# Reading a nanobody interface, mutation by mutation

Target, a T9SS type A sorting domain-containing protein from Winogradskyella (possibly one domain of it): SNYGSPAFVGFAEVAFSGTPSALGVSDFTLSDAISLYPNPATDVIKIKNISDLKLEGIRIYDINGRLVAHHKVRDTSNNQSINVSELASGIYMLQIYSNQANTIKRIIKN

Binder, the starting nanobody: QVQLQESGGGLVQPGGSLRLSCAASGTDFGSLWLGWYRQAPGKERELVASILNTGETLYAESVEGRFTISRDNVKNTLYLQMNSLKPEDTAMYYCRDFISESWGQGTQVTVSS

Backbone model:
């Protein structure tokens, strides 16, 4: 790793002394590890996470970028459920995040 | 923080084309969700198109088929190709990074004969 640099500088920076190709998890690992279902959803969206990353929360945005819900994850379960019954029908963007990675998924609410 | 700079606006006749650009700086590349908004005089700012880092797009109904959003992750630049322009497309166009909630300064597009 970089000595003399703050730990948060270049958050995506992963470096090992002596090997330029030893980078581990790619930026795409969280995106590939997250499944949202059902889509379209009616009342509940289930989130399956097959990665080792612990999810910290989910933000739901409407298509205009307005944050309409924010759900913080309280347990370490591989499966989370989000109640969306109160959302109007339409297209939403879900940001799913951990302390080290983010992904965003499109979902249709019936 | 993400800083956004639009360019490419101008005056064009109906039926013409323009290509808008938005250069992003001030942070690592990898914005998850970028878009273009527009605001005509006396109206509220409205979404024109958005694009995810995966390339998935969404368009306002009024521009679908005429406008194309794209992004170049190497140059850290967002584009809007605007074809078959109409007078009702006249507006200030803004680039947005949805997650950081950042806006550009805007670039004026005027469609007039």
């Amino acid at each position: 790793s970089n000595y003399g640099s703050p730990a948060f500088v270049g958050f995506a920076e992963v470096a090992f002394s002596g090997t330029p190709s030893a980078l581990g998890v790619s930026d795409f690992t969280l995106s590939d590890a997250i499944s949202l279902y059902p889509n379209p959803a009616t009342d509940v969206i289930k989130i399956k996470n097959i990665s080792d990353l612990k999810l910290e929360g989910i933000r739901i945005y409407d298509i205009n970028g307005r944050l309409v819900a924010h759900h913080k994850v309280r347990d370490t379960s591989n499966n989370q459920s989000i109640n969306v019954s109160e959302l109007a029908s339409g297209i939403y963007m879900l940001q799913i995040y951990s302390n080290q990675a983010n992904t965003i998924k499109r979902i249709i609410k019936n | 923080q993400v800083q956004l700079q639009e360019s490419g606006g101008g005056l064009v006749q109906p039926g013409g084309s323009l290509r808008l650009s938005c250069a992003a700086s001030g942070t690592d590349f990898g914005s998850l969700w970028l878009g273009w908004y527009r605001q005509a005089p006396g109206k509220e700012r409205e979404l024109v198109a958005s694009i995810l880092n995966t390339g998935e797009t969404l368009y306002a109904e009024s521009v679908e088929g005429r406008f194309t959003i794209s992004r170049d992750n190497v140059k850290n630049t967002l584009y809007l190709q605007m074809n078959s322009l109409k007078p009702e497309d006249t507006a200030m166009y803004y680039c947005r990074d949805f997650i950081s909630e950042s806006w550009g300064q805007g670039t004026q597009v005027t469609v007039s004969s």

The binding site combines strand residues Tyr61, Ile91, Met93, Gln95, Ile104 and Arg106 of the target with a loop, Asp62 to Gly65. It is largely greasy, with polar backbone in the loop and a positive charge at Arg106.

In the starting design, the binder's Trp33 (CDR1) covers target Tyr61, Gly65, Met93 and Ile104. Tyr37, in the framework, hydrogen-bonds to the backbone of target Asn64, and framework Leu47 rests on Ile63. In CDR2, Leu52 meets Ile104, Leu58 meets Ile63, Glu56 forms a salt bridge with Arg106, and the backbone of Thr57 hydrogen-bonds to Arg106. In CDR3, Phe98 sits against Gly65, and Ile99 against Tyr61 and Gln95. Leu32 (CDR1) touches Asn102.

The structures are models, and binding effects are predicted from those modelled interfaces, not measured. Whether any mutant really binds is unknown. Each mutant is compared with the parent sequence, the best design so far, which changes only when a mutant is predicted to improve on it. Numbering runs sequentially along each chain.

## Asp28Asn, Leu32Met and Arg96Lys

How would Asp28Asn, Leu32Met and Arg96Lys together change the binder's engagement with the target?

Result: They are predicted to weaken engagement, by a large margin. The parent sequence stays as it is.

In the parent, Leu32 packs against target Asn102, while Asp28 and Arg96 only graze Gly10 and Gly65. The model finds no reliable placement for the mutant, so its new contacts cannot be read. All three swaps are chemically mild, and the old contacts do not explain so large a drop or say which mutation matters.

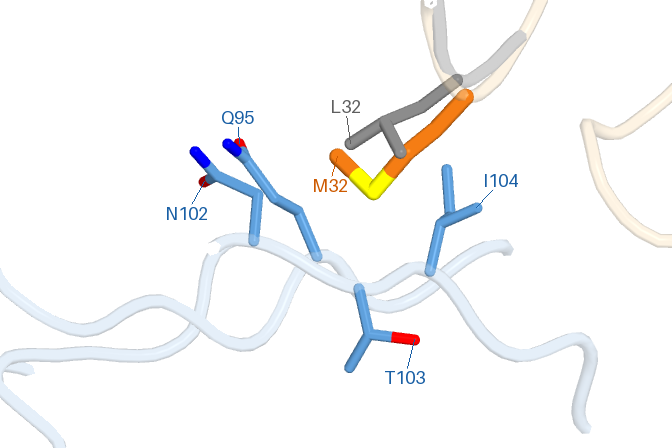
Close-up of Leu32Met on the binder, laid onto the earlier design's pose, near target Gln95, Asn102, Thr103 and Ile104; the old side chain is gray, the new one orange and the target blue. Dashes in these pictures mark polar contacts in a single prediction; only those that persist from model to model count as bonds in the text.

## Glu56Asp and Glu101Asp

Does the pair Glu56Asp and Glu101Asp disrupt the binder's association with the target?

Result: No, association is predicted to be promoted. Both mutations enter the parent sequence.

Glu56, in CDR2, gives up its salt bridge: the shorter Asp56 only grazes target Arg106. Residue 101, in CDR3, has no steady contact before or after. Meanwhile the binder's Arg96 gains a hydrogen bond to the backbone of target Asn64. That new bond may help offset the lost salt bridge, though the two mutations are not separated.

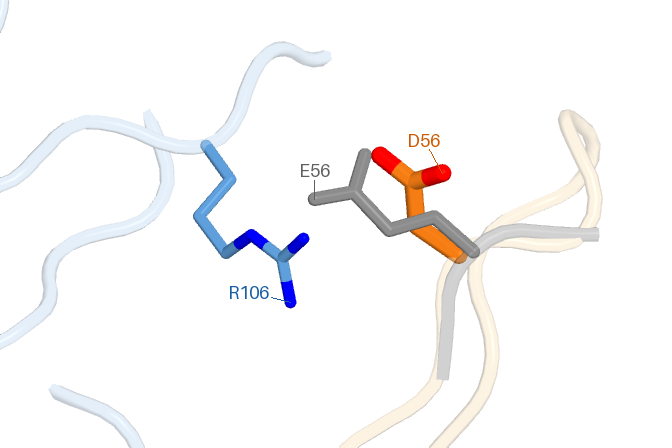
Close-up of Glu56Asp on the binder beside target Arg106.

## Trp33Ile, Phe98Thr and Ile99Asn

Can you tell me, please, whether binding to the target gets better or worse with the Trp33Ile, Phe98Thr and Ile99Asn mutant?

Result: Worse, most likely, and the predicted loss is large. The parent sequence is kept.

Three contact residues change at once. Trp33 covers target Tyr61, Gly65, Met93 and Ile104; Phe98 lies on Gly65; Ile99 lies on Tyr61 and Gln95. The mutant has no dependable pose. A likely reason is the loss of greasy, aromatic surface, since Ile is smaller than Trp, and Thr and Asn are more polar than the residues they replace.

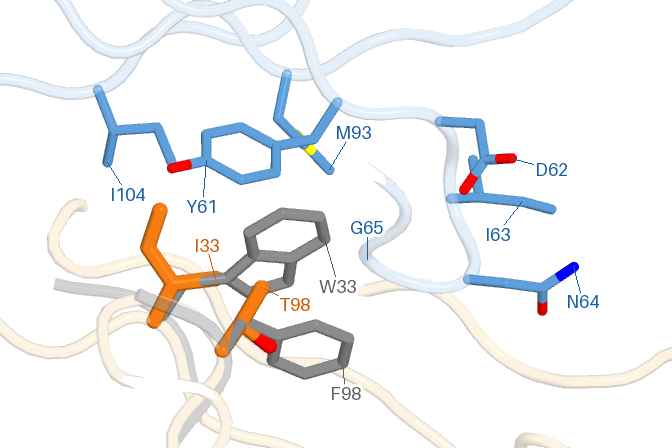
Close-up of Trp33Ile and Phe98Thr on the binder, laid onto the earlier design's pose, near target Tyr61, Asp62, Ile63, Asn64, Gly65, Met93 and Ile104.

## Gly30Ser and Leu58Tyr

I'd be very thankful if you could tell me whether the Gly30Ser and Leu58Tyr mutant loses or gains affinity relative to the parent sequence.

Result: It is predicted to gain affinity. Ser30 and Tyr58 enter the parent sequence.

Position 30 (CDR1) touches nothing steadily either way. At position 58 (CDR2), Leu packs on target Ile63 and Met93, while Tyr packs on Ile63 and Ile91. The pose shifts: Tyr37 hydrogen-bonds to Asn64, Leu47 meets Ile63 and Ile99 reaches Ile104, while Leu32 leaves Asn102 and Ile99 leaves Gln95. Tyr's larger aromatic surface plausibly suits this greasy patch, but Gly30Ser is not ruled out as a contributor.

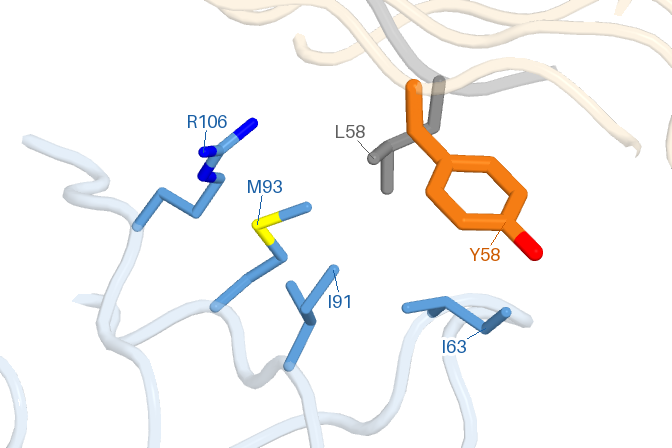
Close-up of Leu58Tyr on the binder, near target Ile63, Ile91, Met93 and Arg106.

## Trp33Phe, Thr57Asp and Arg96Gln

Does the combination of Trp33Phe, Thr57Asp and Arg96Gln reduce binding to the target?

Result: Yes, it is predicted to reduce it greatly. The parent sequence is unchanged.

Before the change, Trp33 spans target Tyr61, Gly65, Met93 and Ile104, the backbone of Thr57 bonds to Arg106, and the Arg96 side chain bonds to the backbone of Asn64. No trustworthy pose shows what replaces them. Phe keeps an aromatic ring but is smaller than Trp, and Gln is polar but lacks Arg's charge; either loss could contribute, and the trial cannot apportion blame.

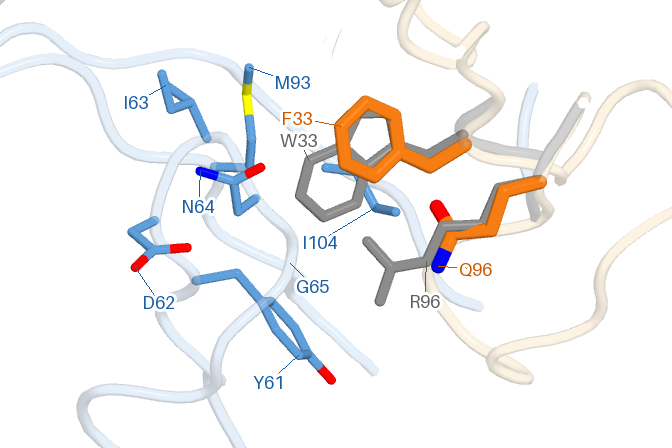
Close-up of Trp33Phe and Arg96Gln on the binder, laid onto the earlier design's pose, near target Tyr61, Asp62, Ile63, Asn64, Gly65, Met93 and Ile104.

## Arg96Met and Phe98Ile

Determine whether binding rises after Arg96Met and Phe98Ile.

Result: No, it is predicted to fall, and steeply. The parent sequence stands.

Both residues are in CDR3 and both meet the target loop: Arg96 hydrogen-bonds to the backbone of Asn64, and Phe98 packs on Asn64 and Gly65. The mutant's pose is too uncertain to read. Met cannot replace Arg's hydrogen bond, which probably accounts for part of the loss; the share due to Phe98Ile is unknown.

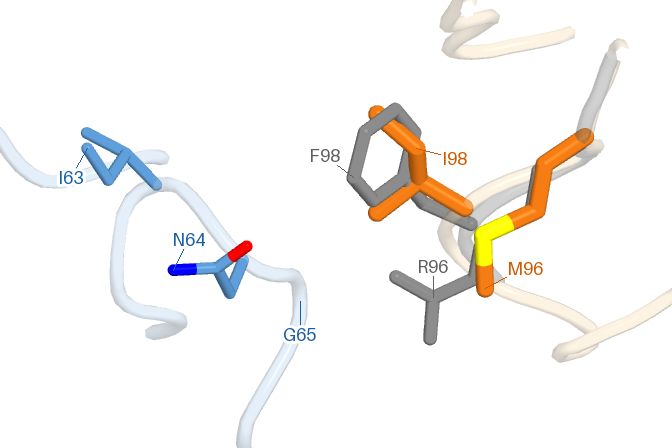
Close-up of Phe98Ile and Arg96Met on the binder, laid onto the earlier design's pose, near target Ile63, Asn64 and Gly65.

## Ser30Pro, Tyr58Phe and Ile99Pro

How would Ser30Pro, Tyr58Phe and Ile99Pro change the binder's engagement with the target?

Result: They are predicted to weaken engagement severely. The parent sequence remains.

Here a pose can be read, and it has shifted. Pro30 gains target Leu23, and Phe58 keeps Ile63 but loses Ile91. Pro99 merely grazes Gln95, where Ile99 packed on Tyr61 and Ile104. Elsewhere, Leu32 regains Asn102 and Arg96 bonds to the backbone of Gly65, but Trp33 loses Gly65, Tyr37 loses its bond to Asn64, and Leu52 loses Met93. The likeliest reading is that the gains do not repay the lost central contacts.

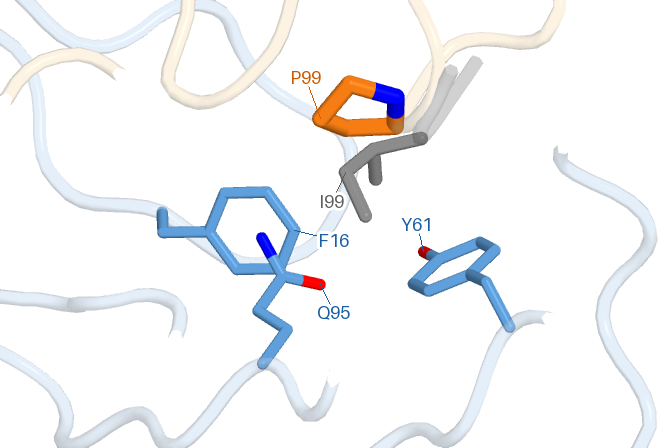
Close-up of Ile99Pro, with the old binder laid onto the new pose, near target Phe16, Tyr61 and Gln95.

## Arg96Gly, Phe98Leu and Ile99Val

Does the Arg96Gly, Phe98Leu and Ile99Val mutant disrupt the binder's association with the target?

Result: Yes, association is predicted to be badly disrupted. The parent sequence carries on.

These CDR3 residues supply the bond to the Asn64 backbone (Arg96), packing on Asn64 and Gly65 (Phe98), and packing on Tyr61 and Ile104 (Ile99). No confident arrangement emerges afterwards. Gly has no side chain with which to make Arg96's bond, a probable part of the loss. Leu and Val stay greasy but are smaller, and their effects cannot be separated here.

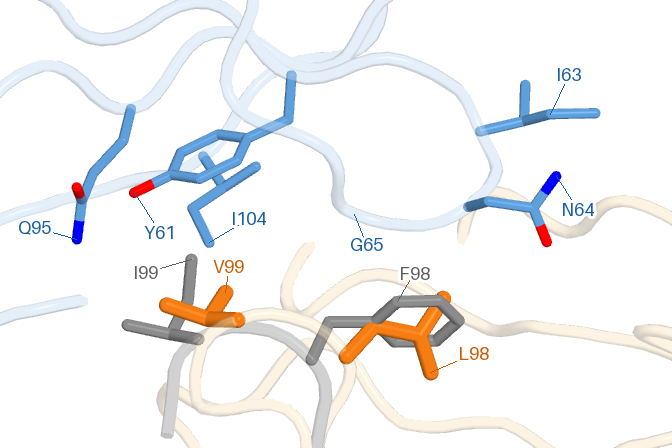
Close-up of Ile99Val and Phe98Leu on the binder, laid onto the earlier design's pose, near target Tyr61, Ile63, Asn64, Gly65, Gln95 and Ile104.

## Asp28Glu, Leu52Pro and Tyr58Leu

Can you tell me, please, whether binding to the target gets worse or better with the Asp28Glu, Leu52Pro and Tyr58Leu mutant?

Result: Worse, most likely, with a large predicted drop. The parent sequence holds its place.

Residue 28 has no steady contact in either design. Leu52 packs on target Met93, Ile104, Lys105 and Arg106; Pro52 keeps only Ile104. Leu58 swaps Ile91 for Met93 and Arg106 while keeping Ile63. The pose moves, and the binder's Thr54 gains Asp27 and hydrogen bonds to Thr103, but Trp33 loses Gly65, Tyr37 its bond to Asn64, and Phe98 its packing on Asn64. The reduced contact at position 52 may matter, but it is not isolated.

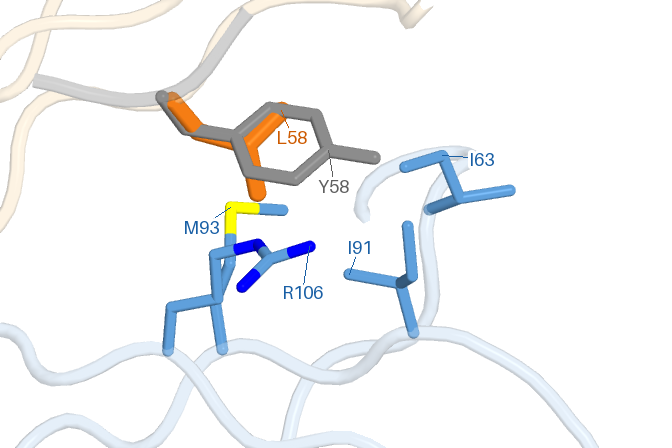
Close-up of Tyr58Leu, with the old binder laid onto the new pose, near target Ile63, Ile91, Met93 and Arg106.

## Asn53Ser and Ile99Glu

I'd be very thankful if you could tell me whether the Asn53Ser and Ile99Glu mutant loses or gains affinity relative to the parent sequence.

Result: It is predicted to lose a great deal of affinity. The parent sequence is retained.

Asn53, in CDR2, only brushes target Thr103 and Ile104. Ile99, in CDR3, packs on Tyr61 and Ile104. The mutant's pose is unreliable. Ile99Glu is the likelier cause, because it puts a negative charge where a greasy side chain sat.

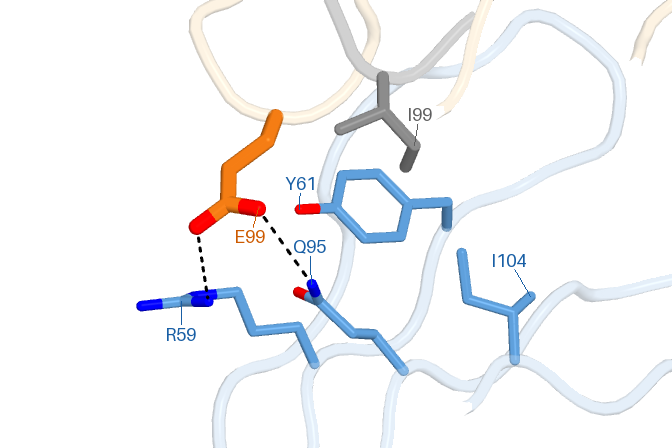
Close-up of Ile99Glu on the binder, near target Arg59, Tyr61, Gln95 and Ile104.

## Ser30Glu and Ile99Val

Does the pair Ser30Glu and Ile99Val reduce binding to the target?

Result: Yes, it is predicted to reduce it sharply. The parent sequence is not replaced.

Ser30 has no steady contact, whereas Ile99 packs on target Tyr61 and Ile104. Again the model commits to no pose. Val is greasy like Ile but slightly smaller, which seems a modest change for so large a drop. The contacts do not settle whether Val99, Glu30 or the pair is responsible.

## Leu52Gly and Phe98Arg

Determine whether binding rises after Leu52Gly and Phe98Arg.

Result: No, it is predicted to fall a long way. The parent sequence stays put.

Leu52 packs on target Met93, Ile104, Lys105 and Arg106, and Phe98 on Asn64 and Gly65. What follows cannot be modelled with confidence. Gly removes Leu's greasy side chain and Arg replaces an aromatic ring with a charge, so both mutations plausibly cost packing.

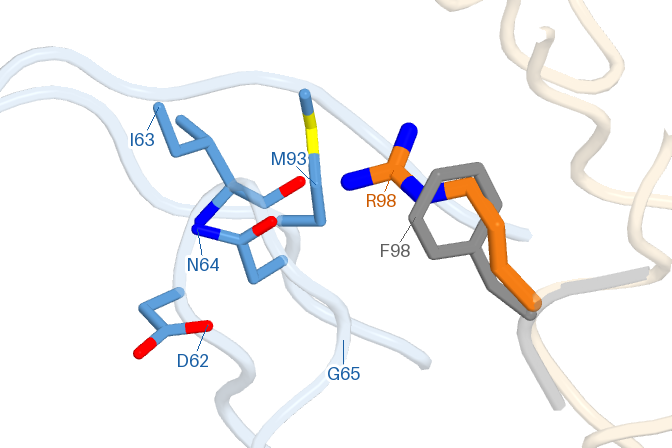
Close-up of Phe98Arg on the binder, laid onto the earlier design's pose, near target Asp62, Ile63, Asn64, Gly65 and Met93.

## Ser30Gly, Asn53Ser and Asp101Glu

How would Ser30Gly, Asn53Ser and Asp101Glu change the binder's engagement with the target?

Result: They are predicted to leave engagement about unchanged. None of the three is carried forward.

Residues 30 and 101 lack steady contacts before and after, and Asn53 gives up only its light touch on target Thr103 and Ile104. Little is at stake at these positions, which fits the flat outcome.

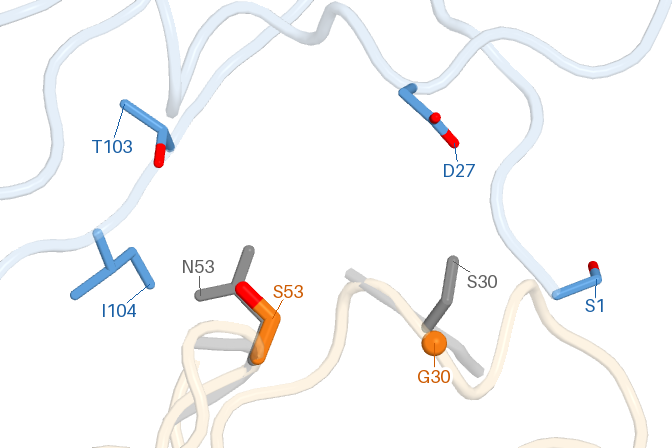
Close-up of Asn53Ser and Ser30Gly on the binder, near target Ser1, Asp27, Thr103 and Ile104.

## Thr54Ser and Tyr58Phe

Does the Thr54Ser and Tyr58Phe mutant disrupt the binder's association with the target?

Result: No, association is predicted to be essentially unaffected. The parent sequence keeps Thr54 and Tyr58.

Thr54 loses only a faint touch on the target's Ser31 and Ile104. Phe58 packs on Ile63 and Ile91, just as Tyr58 does. This suggests that the aromatic ring matters more here than Tyr's hydroxyl.

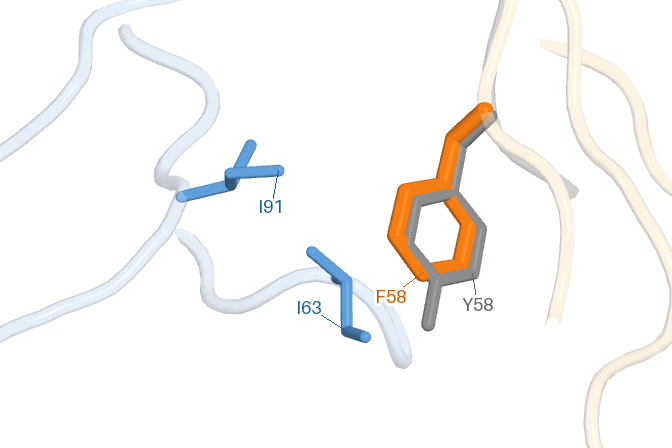
Close-up of Tyr58Phe on the binder, near target Ile63 and Ile91.

## Asn53Pro, Thr54Ser and Phe98Met

Can you tell me, please, whether binding to the target gets better or worse with the Asn53Pro, Thr54Ser and Phe98Met mutant?

Result: Better, most likely. All three mutations join the parent sequence.

Pro53 and Ser54 have no steady contacts, replacing residues that only skimmed the target. Met98 still packs on Asn64 but lets go of Gly65, and in the shifted pose Trp33 no longer packs on Ile104. The listed contacts shrink, so they do not explain the gain, and no single mutation can claim it.

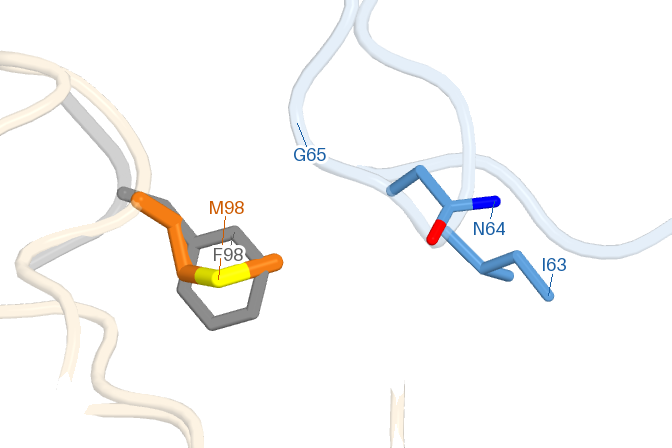
Close-up of Phe98Met on the binder, near target Ile63, Asn64 and Gly65.

## Trp33Ser, Tyr58Val and Arg96His

I'd be very thankful if you could tell me whether the Trp33Ser, Tyr58Val and Arg96His mutant gains or loses affinity relative to the parent sequence.

Result: It is predicted to lose affinity heavily. The parent sequence is unaltered.

Trp33 packs on target Tyr61, Gly65 and Met93, Tyr58 on Ile63 and Ile91, and Arg96 bonds to the Asn64 backbone. No secure pose survives the triple change. Ser and Val both remove aromatic surface, a probable contributor; the effect of His96 cannot be told apart.

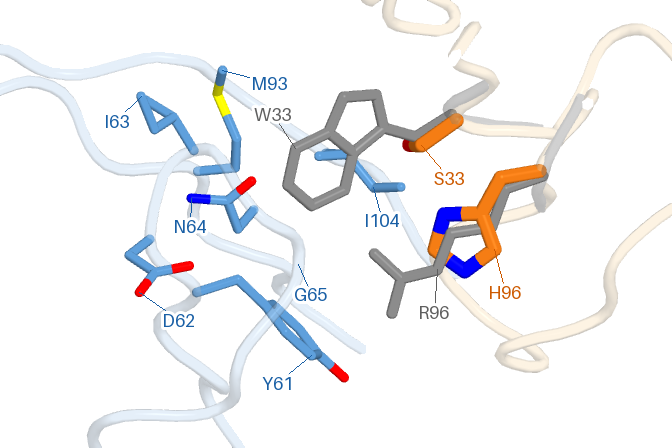
Close-up of Trp33Ser and Arg96His on the binder, laid onto the earlier design's pose, near target Tyr61, Asp62, Ile63, Asn64, Gly65, Met93 and Ile104.

## Ser31Asn, Leu52Phe and Tyr58Phe

Does the combination of Ser31Asn, Leu52Phe and Tyr58Phe reduce binding to the target?

Result: Yes, a large reduction is predicted. The parent sequence persists.

The binder's Ser31 has no steady contact, Leu52 packs on target Met93 and Ile104, and Tyr58 on Ile63 and Ile91. The new pose is not dependable. Because Tyr58Phe was neutral alongside Thr54Ser, suspicion falls on the other two; Phe52 is bulkier than Leu and may fit poorly, but Ser31Asn is not excluded.

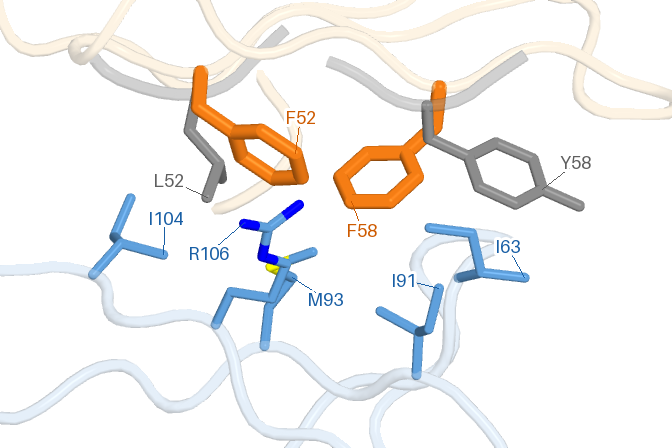
Close-up of Leu52Phe and Tyr58Phe on the binder, near target Ile63, Ile91, Met93, Ile104 and Arg106.

## Ser31His, Leu52Arg and Tyr58Trp

Determine whether binding rises after Ser31His, Leu52Arg and Tyr58Trp.

Result: No, it is predicted to fall markedly. The parent sequence is kept once more.

The contacts at risk are Leu52 on target Met93 and Ile104, and Tyr58 on Ile63 and Ile91; Ser31 has none that is steady. The mutant's placement is unresolved. Arg52 brings a positive charge to a greasy spot near the target's own Arg106, a plausible penalty, though Trp58 and His31 remain untested alone.

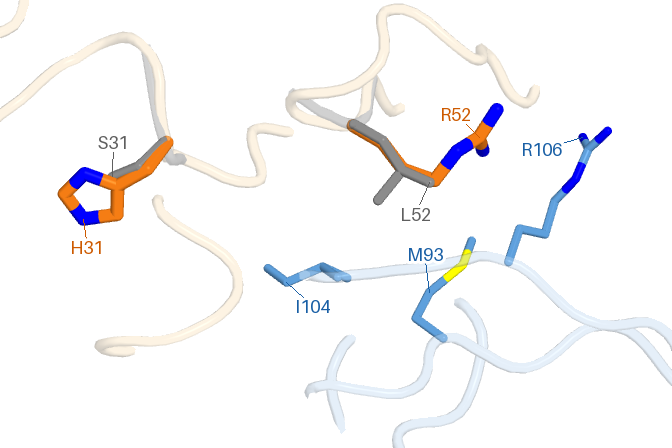
Close-up of Ser31His and Leu52Arg on the binder, laid onto the earlier design's pose, near target Met93, Ile104 and Arg106.

## Tyr58Phe and Arg96Asn

How would Tyr58Phe and Arg96Asn change the binder's engagement with the target?

Result: They are predicted to weaken engagement drastically. The parent sequence is not updated.

Phe58 keeps both of Tyr58's partners, target Ile63 and Ile91. Asn96 has no steady contact, so Arg96's hydrogen bond to the Asn64 backbone is gone. Since Tyr58Phe was neutral in an earlier pair, the loss probably comes mostly from Arg96Asn: Asn is polar, but shorter and uncharged.

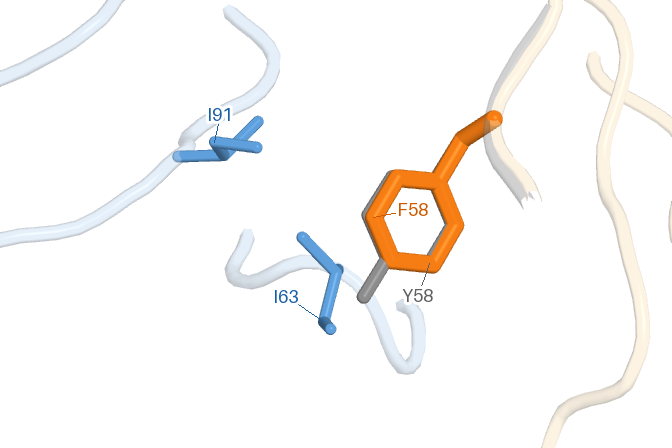
Close-up of Tyr58Phe, with the old binder laid onto the new pose, near target Ile63 and Ile91.

## The best design

The overall best is the parent sequence that gained Asn53Pro, Thr54Ser and Phe98Met, on top of Glu56Asp, Glu101Asp, Gly30Ser and Leu58Tyr. It is predicted to bind far better than the starting design, with a confidently modelled interface.

Final binder: QVQLQESGGGLVQPGGSLRLSCAASGTDFSSLWLGWYRQAPGKERELVASILPSGDTYYAESVEGRFTISRDNVKNTLYLQMNSLKPEDTAMYYCRDMISDSWGQGTQVTVSS

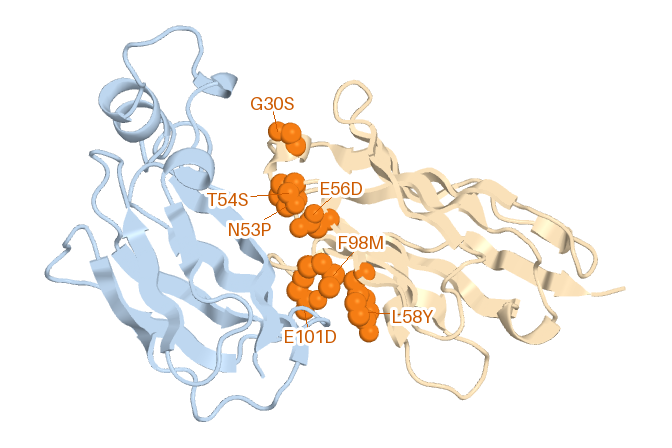
The whole final complex, with the target in pale blue, the binder in pale orange and the side chains that differ from the start shown as orange spheres.

## What this target wants from a binder

The predictions favor a greasy core with one well-placed positive side chain. Trp33 covers target Tyr61, Gly65 and Met93; Ile, Phe and Ser there all appear in heavily losing mutants, though always in company. Leu52, against Met93 and Ile104, has the same record with Pro, Gly, Phe and Arg. Ile99, on Tyr61 and Ile104, is best left alone: Asn, Pro, Glu and even Val all accompany large losses.

Position 58 favors an aromatic side chain over Ile63 and Ile91. Tyr arrives in an improving pair and Phe looks equivalent, whereas Leu, Val and Trp occur only in losing combinations after Tyr is in place. Position 98 accepts Phe or Met beside Asn64; Thr, Ile, Leu and Arg all travel with losses.

Arg96 is the clearest polar requirement, bonding to the Asn64 backbone. Lys, Gln, Met, Gly, His and Asn all coincide with large drops, and the Asn case comes closest to isolating the cause. Framework Tyr37, bonded to the same backbone, and Leu47, on Ile63, complete the interface but were never varied.

The salt bridge to Arg106 seems dispensable, since Glu56Asp sits in an improving pair. Positions 53, 54 and 101 tolerate small changes, as does Gly or Ser at 30, while Pro and Glu at 30 appear only in losing mutants. Positions 28, 31, 32 and 57 changed only within losing groups, so their own preferences stay open. Above all, the predictions advise against placing charge or polarity in the greasy core, trimming its large side chains, or replacing Arg96.